# Reading the interface between an antibody Fv and ribosomal protein bL27

The target is large ribosomal subunit protein bL27.

Target sequence: MGIKAFGGQTISAGSIIVRQRGTRFHPGLNVGCGKDHTLFATTDGKVEFTTGGAKGRKFVNVVSA

Starting Fv, with its heavy (HC) and light (LC) chains each numbered sequentially: VH: QVQLVESGGGLVKPGGSLRLSCAASGFPFSKYIMTWIRQAPGQGLEWVSYIFPQSRKTYYADSVKGRFTISRDNAKNSLFLQMNSLRVEDTAVYYCARQYNLQVIDVWGQGTTVTVSS VL: DIQMTQSPSSLSASVGDRVTITCRASQSVSWFVNWYQQKPGKAPKLLIYATYIDQSGVPSRFSGSGSGTDFTLTISSLQPEDFATYYCQQLDSSGQYTFGQGTRLEIK

A model of the two together, with the target as the first chain:
């Protein structure tokens, strides 16, 4: 379990970014979430980690390079 | 500013065909999952289909599988829905929509109306 | 295969009231439920995604909560412009999007 791609890393659609047991990281822009809570890119781009919301939740995003 | 504009709706008899188009602007269309959602008169929302941006992998609701084909032209920022073997129950307003991610629909067009009747 | 059942189907309330709309999934598939608002004659718009997170530009009186199979949308002080139909939505494990049947909120 863990982070499989770092912030700033260029990745391809379908690539796994995070494997996790719960929702420690939430899907943000252009990120899918599987039944097992795995986060994966839905498009080519660059990985970005952000914090948002009132509770400071962590998000994984895929943004344009 | 993000815009989605649907076209191609109209009146068609059962068994007929119709092709819907959606022109997108104001965002990098080729990076987003795009979807069609429909709403029959006086009824709730029903998902129809979505298509991935690069792989073009497609998913369909069971009610339309085999009859409808979603497609996209990333060079022209356009989304399409080819509707064949139309039935009366396909009568609805059809919305083009952009997905923020796999789970969430964040931008909707104004819709185009399809009426299937004899 | 997952059904989303909203309660109530329709509701009348007065300006200033606290309103709660519930959405029940037939099985727990995801912790993520999204809420949409649709005013008469208009396209839906996103209010809340991932159960709790307000879309940008959504008034603070809207909030979401829930887990497992039970989810709620709350309007803390109803305004005249909140007269609309509200839909919950989720994505199931087979890749199918499912919407609740809608809750029509009417002003009294």
């Amino acid at each position: 379990m863990g982070i499989k791609a770092f912030g700033g890393q260029t990745i391809s659609a379908g690539s796994i970014i995070v494997r996790q047991r719960g929702t420690r990281f939430h899907p943000g822009l252009n990120v899918g979430c599987g039944k097992d809570h795995t986060l994966f890119a839905t498009t080519d781009g660059k990985v970005e980690f952000t914090t948002g919301g009132a509770k400071g939740r962590k998000f994984v995003n895929v943004v344009s390079a | 500013q993000v815009q989605l504009v649907e076209s191609g709706g109209g009146l068609v008899k059962p068994g007929g065909s119709l092709r819907l188009s959606c022109a997108a602007s104001g965002f990098p269309f080729s990076k987003y999952i795009m979807t069609w959602i429909r709403q029959a008169p006086g009824q709730g929302l029903e998902w129809v289909s979505y298509i991935f941006p690069q792989s073009r992998k497609t998913y369909y609701a069971d009610s339309v599988k085999g009859r409808f084909t979603i497609s996209r032209d990333n060079a022209k920022n356009s989304l399409f829905l080819q509707m064949n073997s139309l039935r009366v129950e396909d009568t609805a307003v059809y919305y083009c929509a952009r997905q923020y991610n796999l789970q969430v629909i964040d931008v909707w067009g104004q819709g185009t109306t399809v009426t299937v009747s004899s | 295969d997952i059904q989303m059942t909203q309660s109530p189907s329709s509701l009348s309330a007065s300006v200033g009231d606290r309103v709660t709309i519930t959405c029940r999934a037939s099985q727990s598939v995801s912790w993520f439920v999204n809420w949409y608002q649709q005013k008469p004659g208009k396209a839906p718009k996103l209010l809340i995604y991932a159960t709790y997170i307000d879309q940008s530009g959504v008034p603070s009186r809207f909030s979401g909560s829930g887990s497992g199979t039970d989810f709620t949308l709350t309007i803390s002080s109803l305004q005249p412009e909140d007269f609309a139909t509200y839909y919950c939505q989720q994505l199931d494990s087979s890749g199918q999007y499912t919407f609740g049947q809608g809750t029509r909120l009417e002003i009294k």

Every structure and every verdict on binding here comes from prediction, not measurement.

## The loops facing target Gly32, Phe59 and Thr42

Trial 1 combines HC S30G, HC L102W and LC F32W, and the variant's predicted engagement with the target fades. In CDR-H3, HC Trp102 keeps the leucine's contact with target Gly32 and also reaches target Phe40. In CDR-L1, LC Trp32 holds on to target Pro27 but loses the phenylalanine's contact with target Cys33. HC position 30 only grazes target Thr43 either way. The larger rings may fit less well, but the three substitutions cannot be judged separately. The starting design remains the parent sequence, the best so far and the base for the next trial.

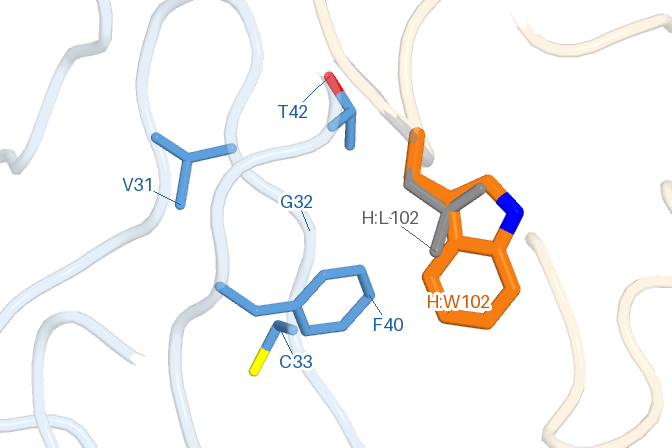
HC L102W, with the old side chain in gray, the new one in orange, and target Val31, Gly32, Cys33, Phe40 and Thr42 in blue. Only one of the repeated predictions is pictured each time, with dashes for its possible hydrogen bonds; the text follows the consensus of the predictions, so the two can differ.

Trial 2 is LC I53Y, which is predicted to make the Fv a far poorer binder than the parent sequence. LC Ile53, in CDR-L2, rests against target Phe59, a typical hydrophobic pairing. With tyrosine, the complex cannot be placed reliably, so there are no new contacts to interpret. The long, rigid ring may be too large for the site. The isoleucine stays.

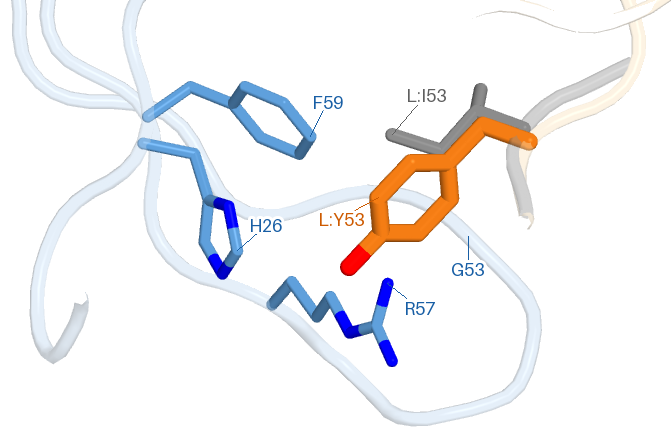
LC I53Y, with the variant laid onto the earlier design's pose, beside target His26, Gly53, Arg57 and Phe59.

Trial 3 models HC F52L, and it appears to impair binding. HC Phe52, in CDR-H2, lies against target Thr42, whereas leucine finds no lasting contact. Both are hydrophobic, so the reach and flat face of the ring are probably what matter. The parent sequence keeps its phenylalanine.

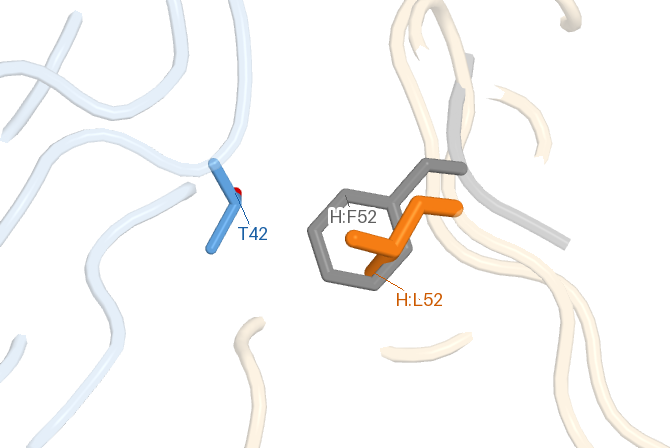
HC F52L beside target Thr42.

Trial 4 is HC K31T, and the direction of predicted binding is upward. This CDR-H1 position hydrogen-bonds to target Thr43 through its backbone, and the bond survives the substitution. Threonine also nestles against that same residue. A short, branched side chain has less freedom to lose on binding than a lysine, which may make the added contact cheap to form. HC K31T enters the parent sequence.

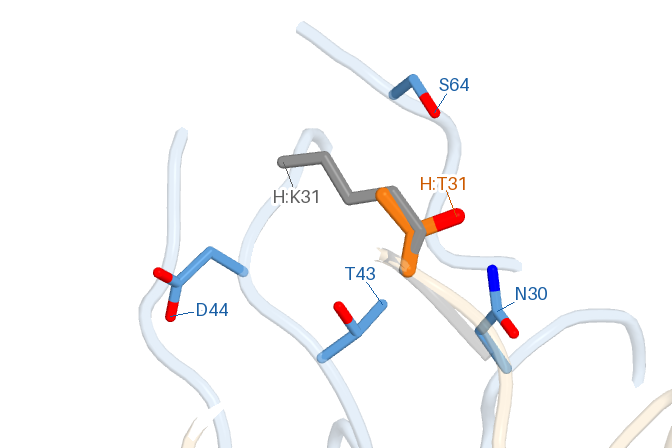
HC K31T with target Asn30, Thr43, Asp44 and Ser64.

## The light chain near target Arg57 and Lys35

Trial 5 pairs HC P28D with LC Y49E, and predicted affinity goes sharply down. HC Pro28 in CDR-H1 brushes target Ser64, and the framework residue LC Tyr49 brushes target Phe59. Neither acidic replacement holds a contact, and the Fv adopts a different pose. Such faint contacts hardly explain so large a loss. The proline or tyrosine may instead support the shape of the binding loops, and both are retained.

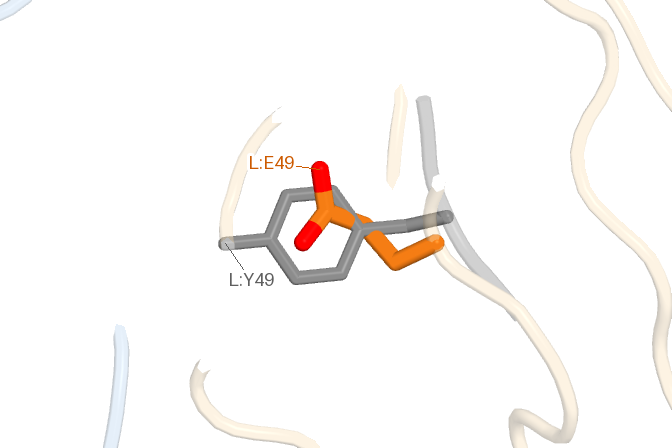
LC Y49E, with the old binder laid onto the new pose and no target residue near enough to draw.

Trial 6 brings together LC Y52D, LC S94D and LC G95Y, and modeled engagement with the target intensifies. Where LC Tyr52 leans on target Arg57, the aspartate forms salt bridges with target Lys55 and Arg57, matching a negative charge to a positive patch. In CDR-L3, LC Tyr95 just reaches target Cys33, Gly34 and Lys35, where the glycine has no stable contact. LC position 94 stays clear of the target.

Elsewhere, LC Phe32 gains a contact with target His26, and the backbone of LC Ala50 hydrogen-bonds to target Arg57. Charge pairing is an attractive explanation for the gain, but this trial does not isolate it. All three substitutions are carried forward.

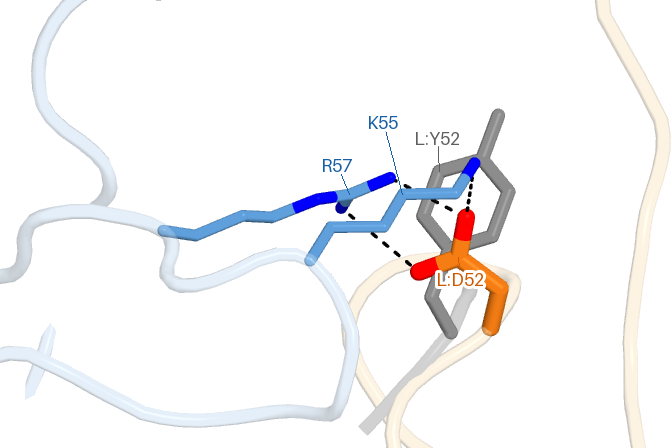
LC Y52D with target Lys55 and Arg57.

Trial 7, LC S93G, gives a predicted binder about equivalent to the parent sequence. LC Ser93, in CDR-L3, sits against target Lys35, and glycine leaves only a trace of that contact. The serine side chain seems to contribute little, though with no gain from removing it, it stays.

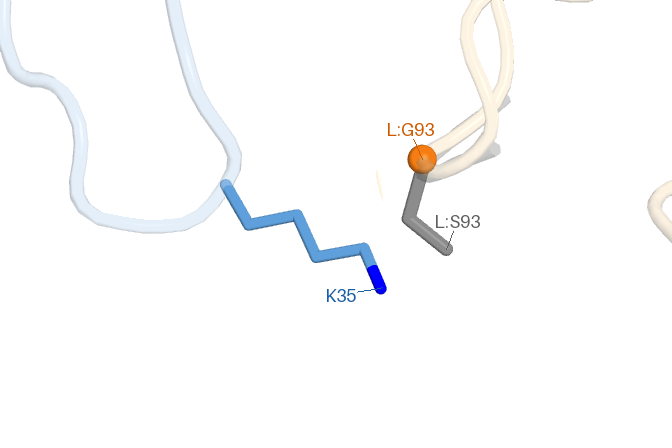
LC S93G beside target Lys35.

## CDR-H3 and CDR-L1 around target Pro27 and Cys33

Trial 8 models HC L102Q with HC Q103L, and the pair appears to enhance binding. These CDR-H3 neighbors in effect exchange side chains. In the parent sequence, HC Leu102 touches target Gly32 and Phe40, while HC Gln103 hydrogen-bonds to the backbone of target Cys33. The new HC Gln102 takes over that bond, stays against target Gly32 and adds a backbone-to-backbone hydrogen bond with target Val31. HC Leu103 settles on target Pro27.

The effects spread. HC Phe52 gains target Phe40, and LC Trp31 gains target His26 and Pro27. Meanwhile, HC Tyr32 leaves target Leu29, HC Gln54 loses its hydrogen bond to target Thr43, and LC Asp52 loses its salt bridge to target Lys55. The swap plausibly helps by placing an amide beside exposed backbone and a hydrocarbon beside a proline ring. Both substitutions join the parent sequence.

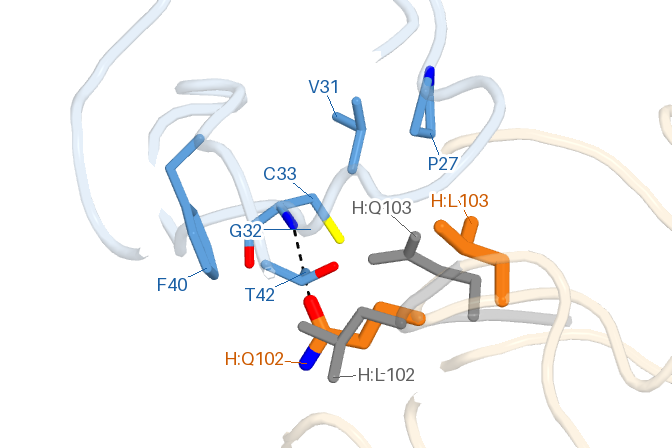
HC L102Q and HC Q103L with target Pro27, Val31, Gly32, Cys33, Phe40 and Thr42.

Trial 9 combines HC T31L, HC Q102Y and LC W31K, and predicted binding heads steeply downward. HC Leu31 still touches target Ser64, but meets target Thr43 through a backbone hydrogen bond in place of packing. HC Tyr102 reaches target Phe40 and gives up the bond to the backbone of target Cys33. LC Lys31 keeps none of the tryptophan's broad footprint over target Thr23, His26, Pro27, Cys33, His37 and Leu39.

HC Tyr32 and LC Asp52 recover the contacts lost in trial 8, but the aspartate leaves target Gly53 and Ala54, and HC Phe52 leaves target Phe40. With so much moving, no single substitution can be blamed, and none is kept.

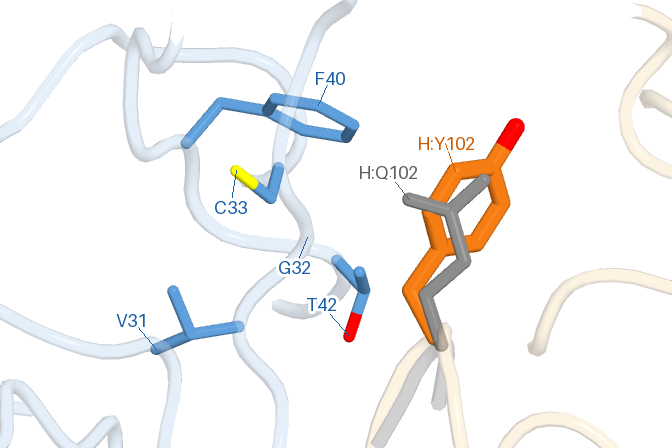
HC Q102Y with target Val31, Gly32, Cys33, Phe40 and Thr42.

Trial 10 is LC W31G alone, and predicted affinity is essentially flat. The tryptophan's whole footprint disappears, and LC Phe32 also lets go of target Pro27. Across the interface, HC Thr31 and HC Gln54 regain hydrogen bonds to target Thr43, which may compensate. A residue can thus touch a wide surface and still be dispensable. Losing the ring is probably not enough to explain trial 9, although lysine could carry a penalty of its own. The parent sequence is unchanged.

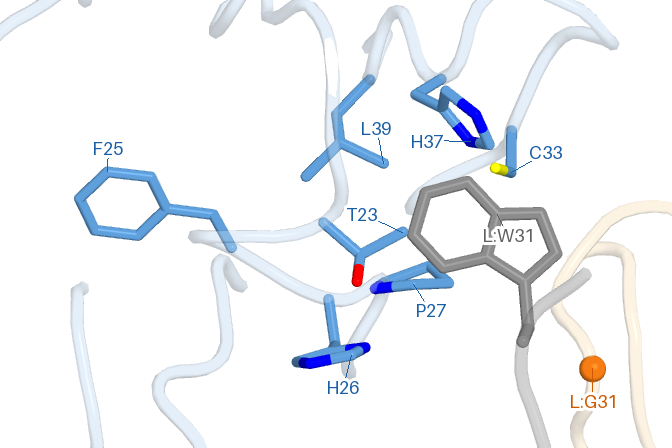
LC W31G with target Thr23, Phe25, His26, Pro27, Cys33, His37 and Leu39.

## The target surface around Gly53, Gly34 and Gly28

Trial 11 pairs LC I53H with LC Y95E, and engagement is predicted to weaken. Histidine preserves the isoleucine's contacts with target Gly52, Gly53 and Phe59 and adds hydrogen bonds to the backbone of those glycines. Next door, LC Asp52 slips off target Gly53 and Ala54. LC Tyr95 by now lies along target Cys33, Gly34 and Lys35 and hydrogen-bonds to the lysine's backbone, whereas glutamate only skims this stretch.

Either substitution could be responsible. The tyrosine's packing may be missed, or the histidine's new bonds may not repay the cost of taking a polar ring out of water. Neither is kept.

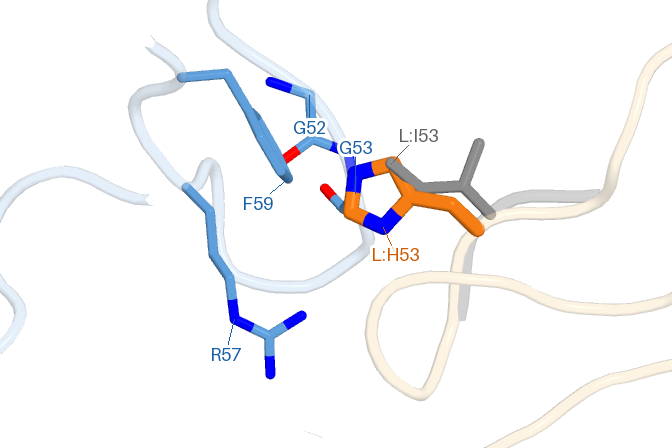
LC I53H with target Gly52, Gly53, Arg57 and Phe59.

Trial 12 combines HC F52Y, HC Y100K and LC S30N, giving a poorer predicted binder than the parent sequence. HC Tyr52 meets target Phe40 and Thr42 as phenylalanine does. LC Asn30 grazes target His37 as well as the serine's neighbor, target Thr23. The clearest change is in CDR-H3, where HC Lys100 keeps the backbone pairing with target Asn30 but loses the tyrosine's contact with target Gly28 and Leu29. That lost cover is the likeliest cause, though it is not tested alone. The set is dropped.

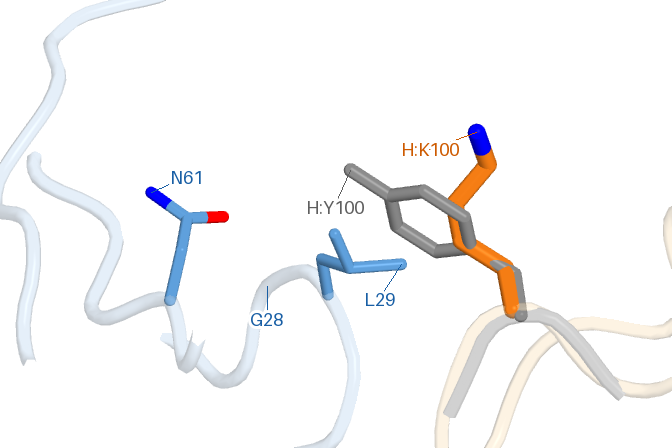
HC Y100K with target Gly28, Leu29 and Asn61.

Trial 13 models LC T51V, LC L91F and LC Y95F, which appear to leave binding about the same. LC positions 51 and 91 remain at the fringe of target Arg57 and Cys33, respectively. LC Phe95 still covers target Gly34 and Lys35, but loses the contact with target Cys33 and the hydrogen bond to the lysine's backbone. Read beside trial 11, this suggests that the ring matters more than its hydroxyl, although both trials include other substitutions. The parent sequence stands.

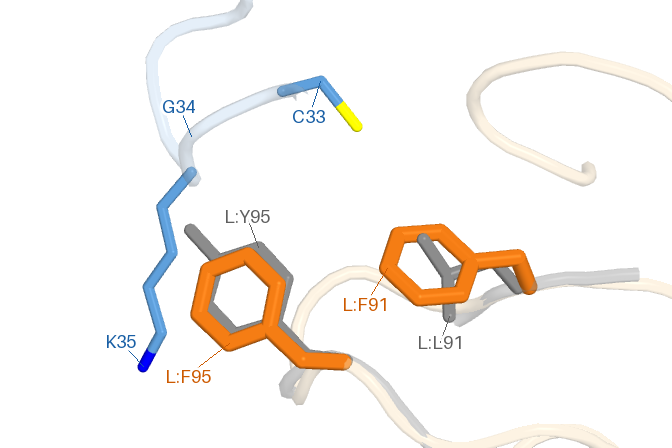
LC Y95F and LC L91F with target Cys33, Gly34 and Lys35.

Trial 14 is LC W31E, and predicted binding shows no clear move in either direction. Like glycine, glutamate holds none of the tryptophan's contacts, and LC Phe32 again leaves target Pro27. In possible compensation, LC Phe32 meets target Arg57, LC Val29 meets target Cys33, and HC Gln54 hydrogen-bonds to target Thr43. This position tolerates very different side chains, but with nothing gained, the tryptophan stays.

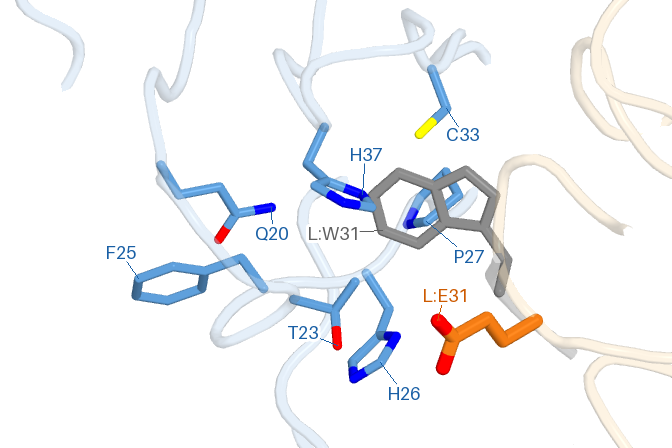
LC W31E with target Gln20, Thr23, Phe25, His26, Pro27, Cys33 and His37.

Trial 15 is HC N101T, and predicted affinity is far down. HC Asn101, in CDR-H3, hydrogen-bonds to the backbone of target Pro27 and Gly28. Threonine still touches the glycine but loses those bonds. Other contacts go too: HC Thr31 with target Ser64, HC Ile33 with target Thr42, and HC Tyr100 with target Gly28. Although threonine is also small and polar, it probably lacks the reach and geometry with which the amide seats the heavy chain. The asparagine is retained.

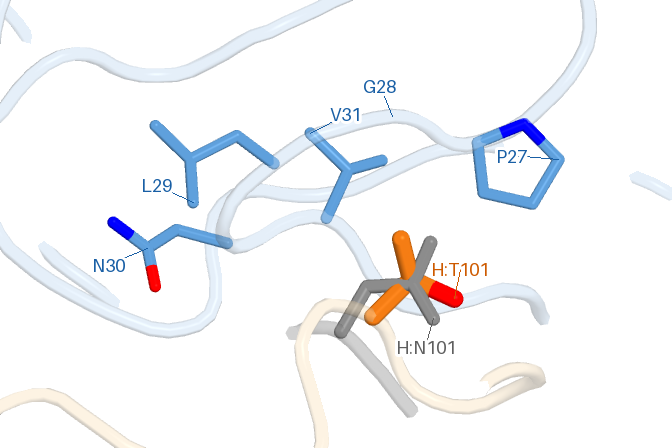
HC N101T with target Pro27, Gly28, Leu29, Asn30 and Val31.

## The whole interface

The best design is the parent sequence established in trial 8, which is predicted to bind far better than the start, with a confidently modeled interface. It carries HC K31T, HC L102Q, HC Q103L, LC Y52D, LC S94D and LC G95Y.

Final sequence: VH: QVQLVESGGGLVKPGGSLRLSCAASGFPFSTYIMTWIRQAPGQGLEWVSYIFPQSRKTYYADSVKGRFTISRDNAKNSLFLQMNSLRVEDTAVYYCARQYNQLVIDVWGQGTTVTVSS VL: DIQMTQSPSSLSASVGDRVTITCRASQSVSWFVNWYQQKPGKAPKLLIYATDIDQSGVPSRFSGSGSGTDFTLTISSLQPEDFATYYCQQLDSDYQYTFGQGTRLEIK

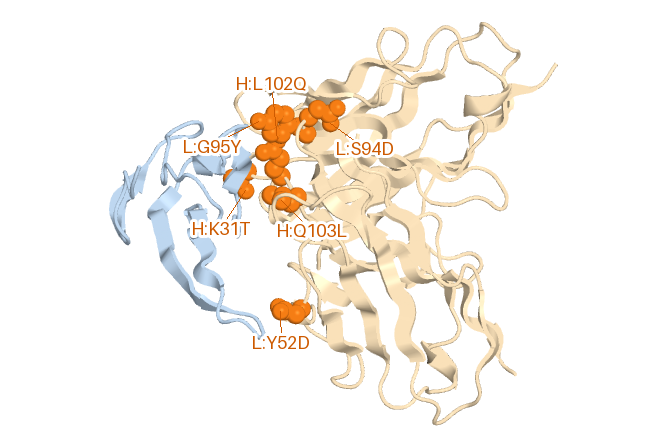
The final complex, with the target in pale blue, the binder in pale orange and the side chains that differ from the start as orange spheres.

The predictions favor a CDR-H3 that follows the target's backbone from Pro27 to Cys33. Asparagine at HC 101 has the clearest support. Combined substitutions also point to an aromatic ring at HC 100, glutamine at HC 102 and leucine at HC 103. Near target Thr42 and Thr43, single substitutions favor phenylalanine over leucine at HC 52 and threonine over lysine at HC 31.

On the light chain, the predictions favor isoleucine at LC 53 against target Phe59 and, less certainly, aspartate at LC 52 beside target Arg57 and an aromatic ring at LC 95 over target Gly34 and Lys35. There is more freedom at LC 31, which accepts glycine or glutamate, and at LC 93, which accepts glycine.

They argue most directly against threonine at HC 101 and tyrosine at LC 53, and also against acidic residues placed together at HC 28 and LC 49. Large aromatics at HC 102 deserve caution, since both appear in variants with weaker predicted binding, though neither is tested alone.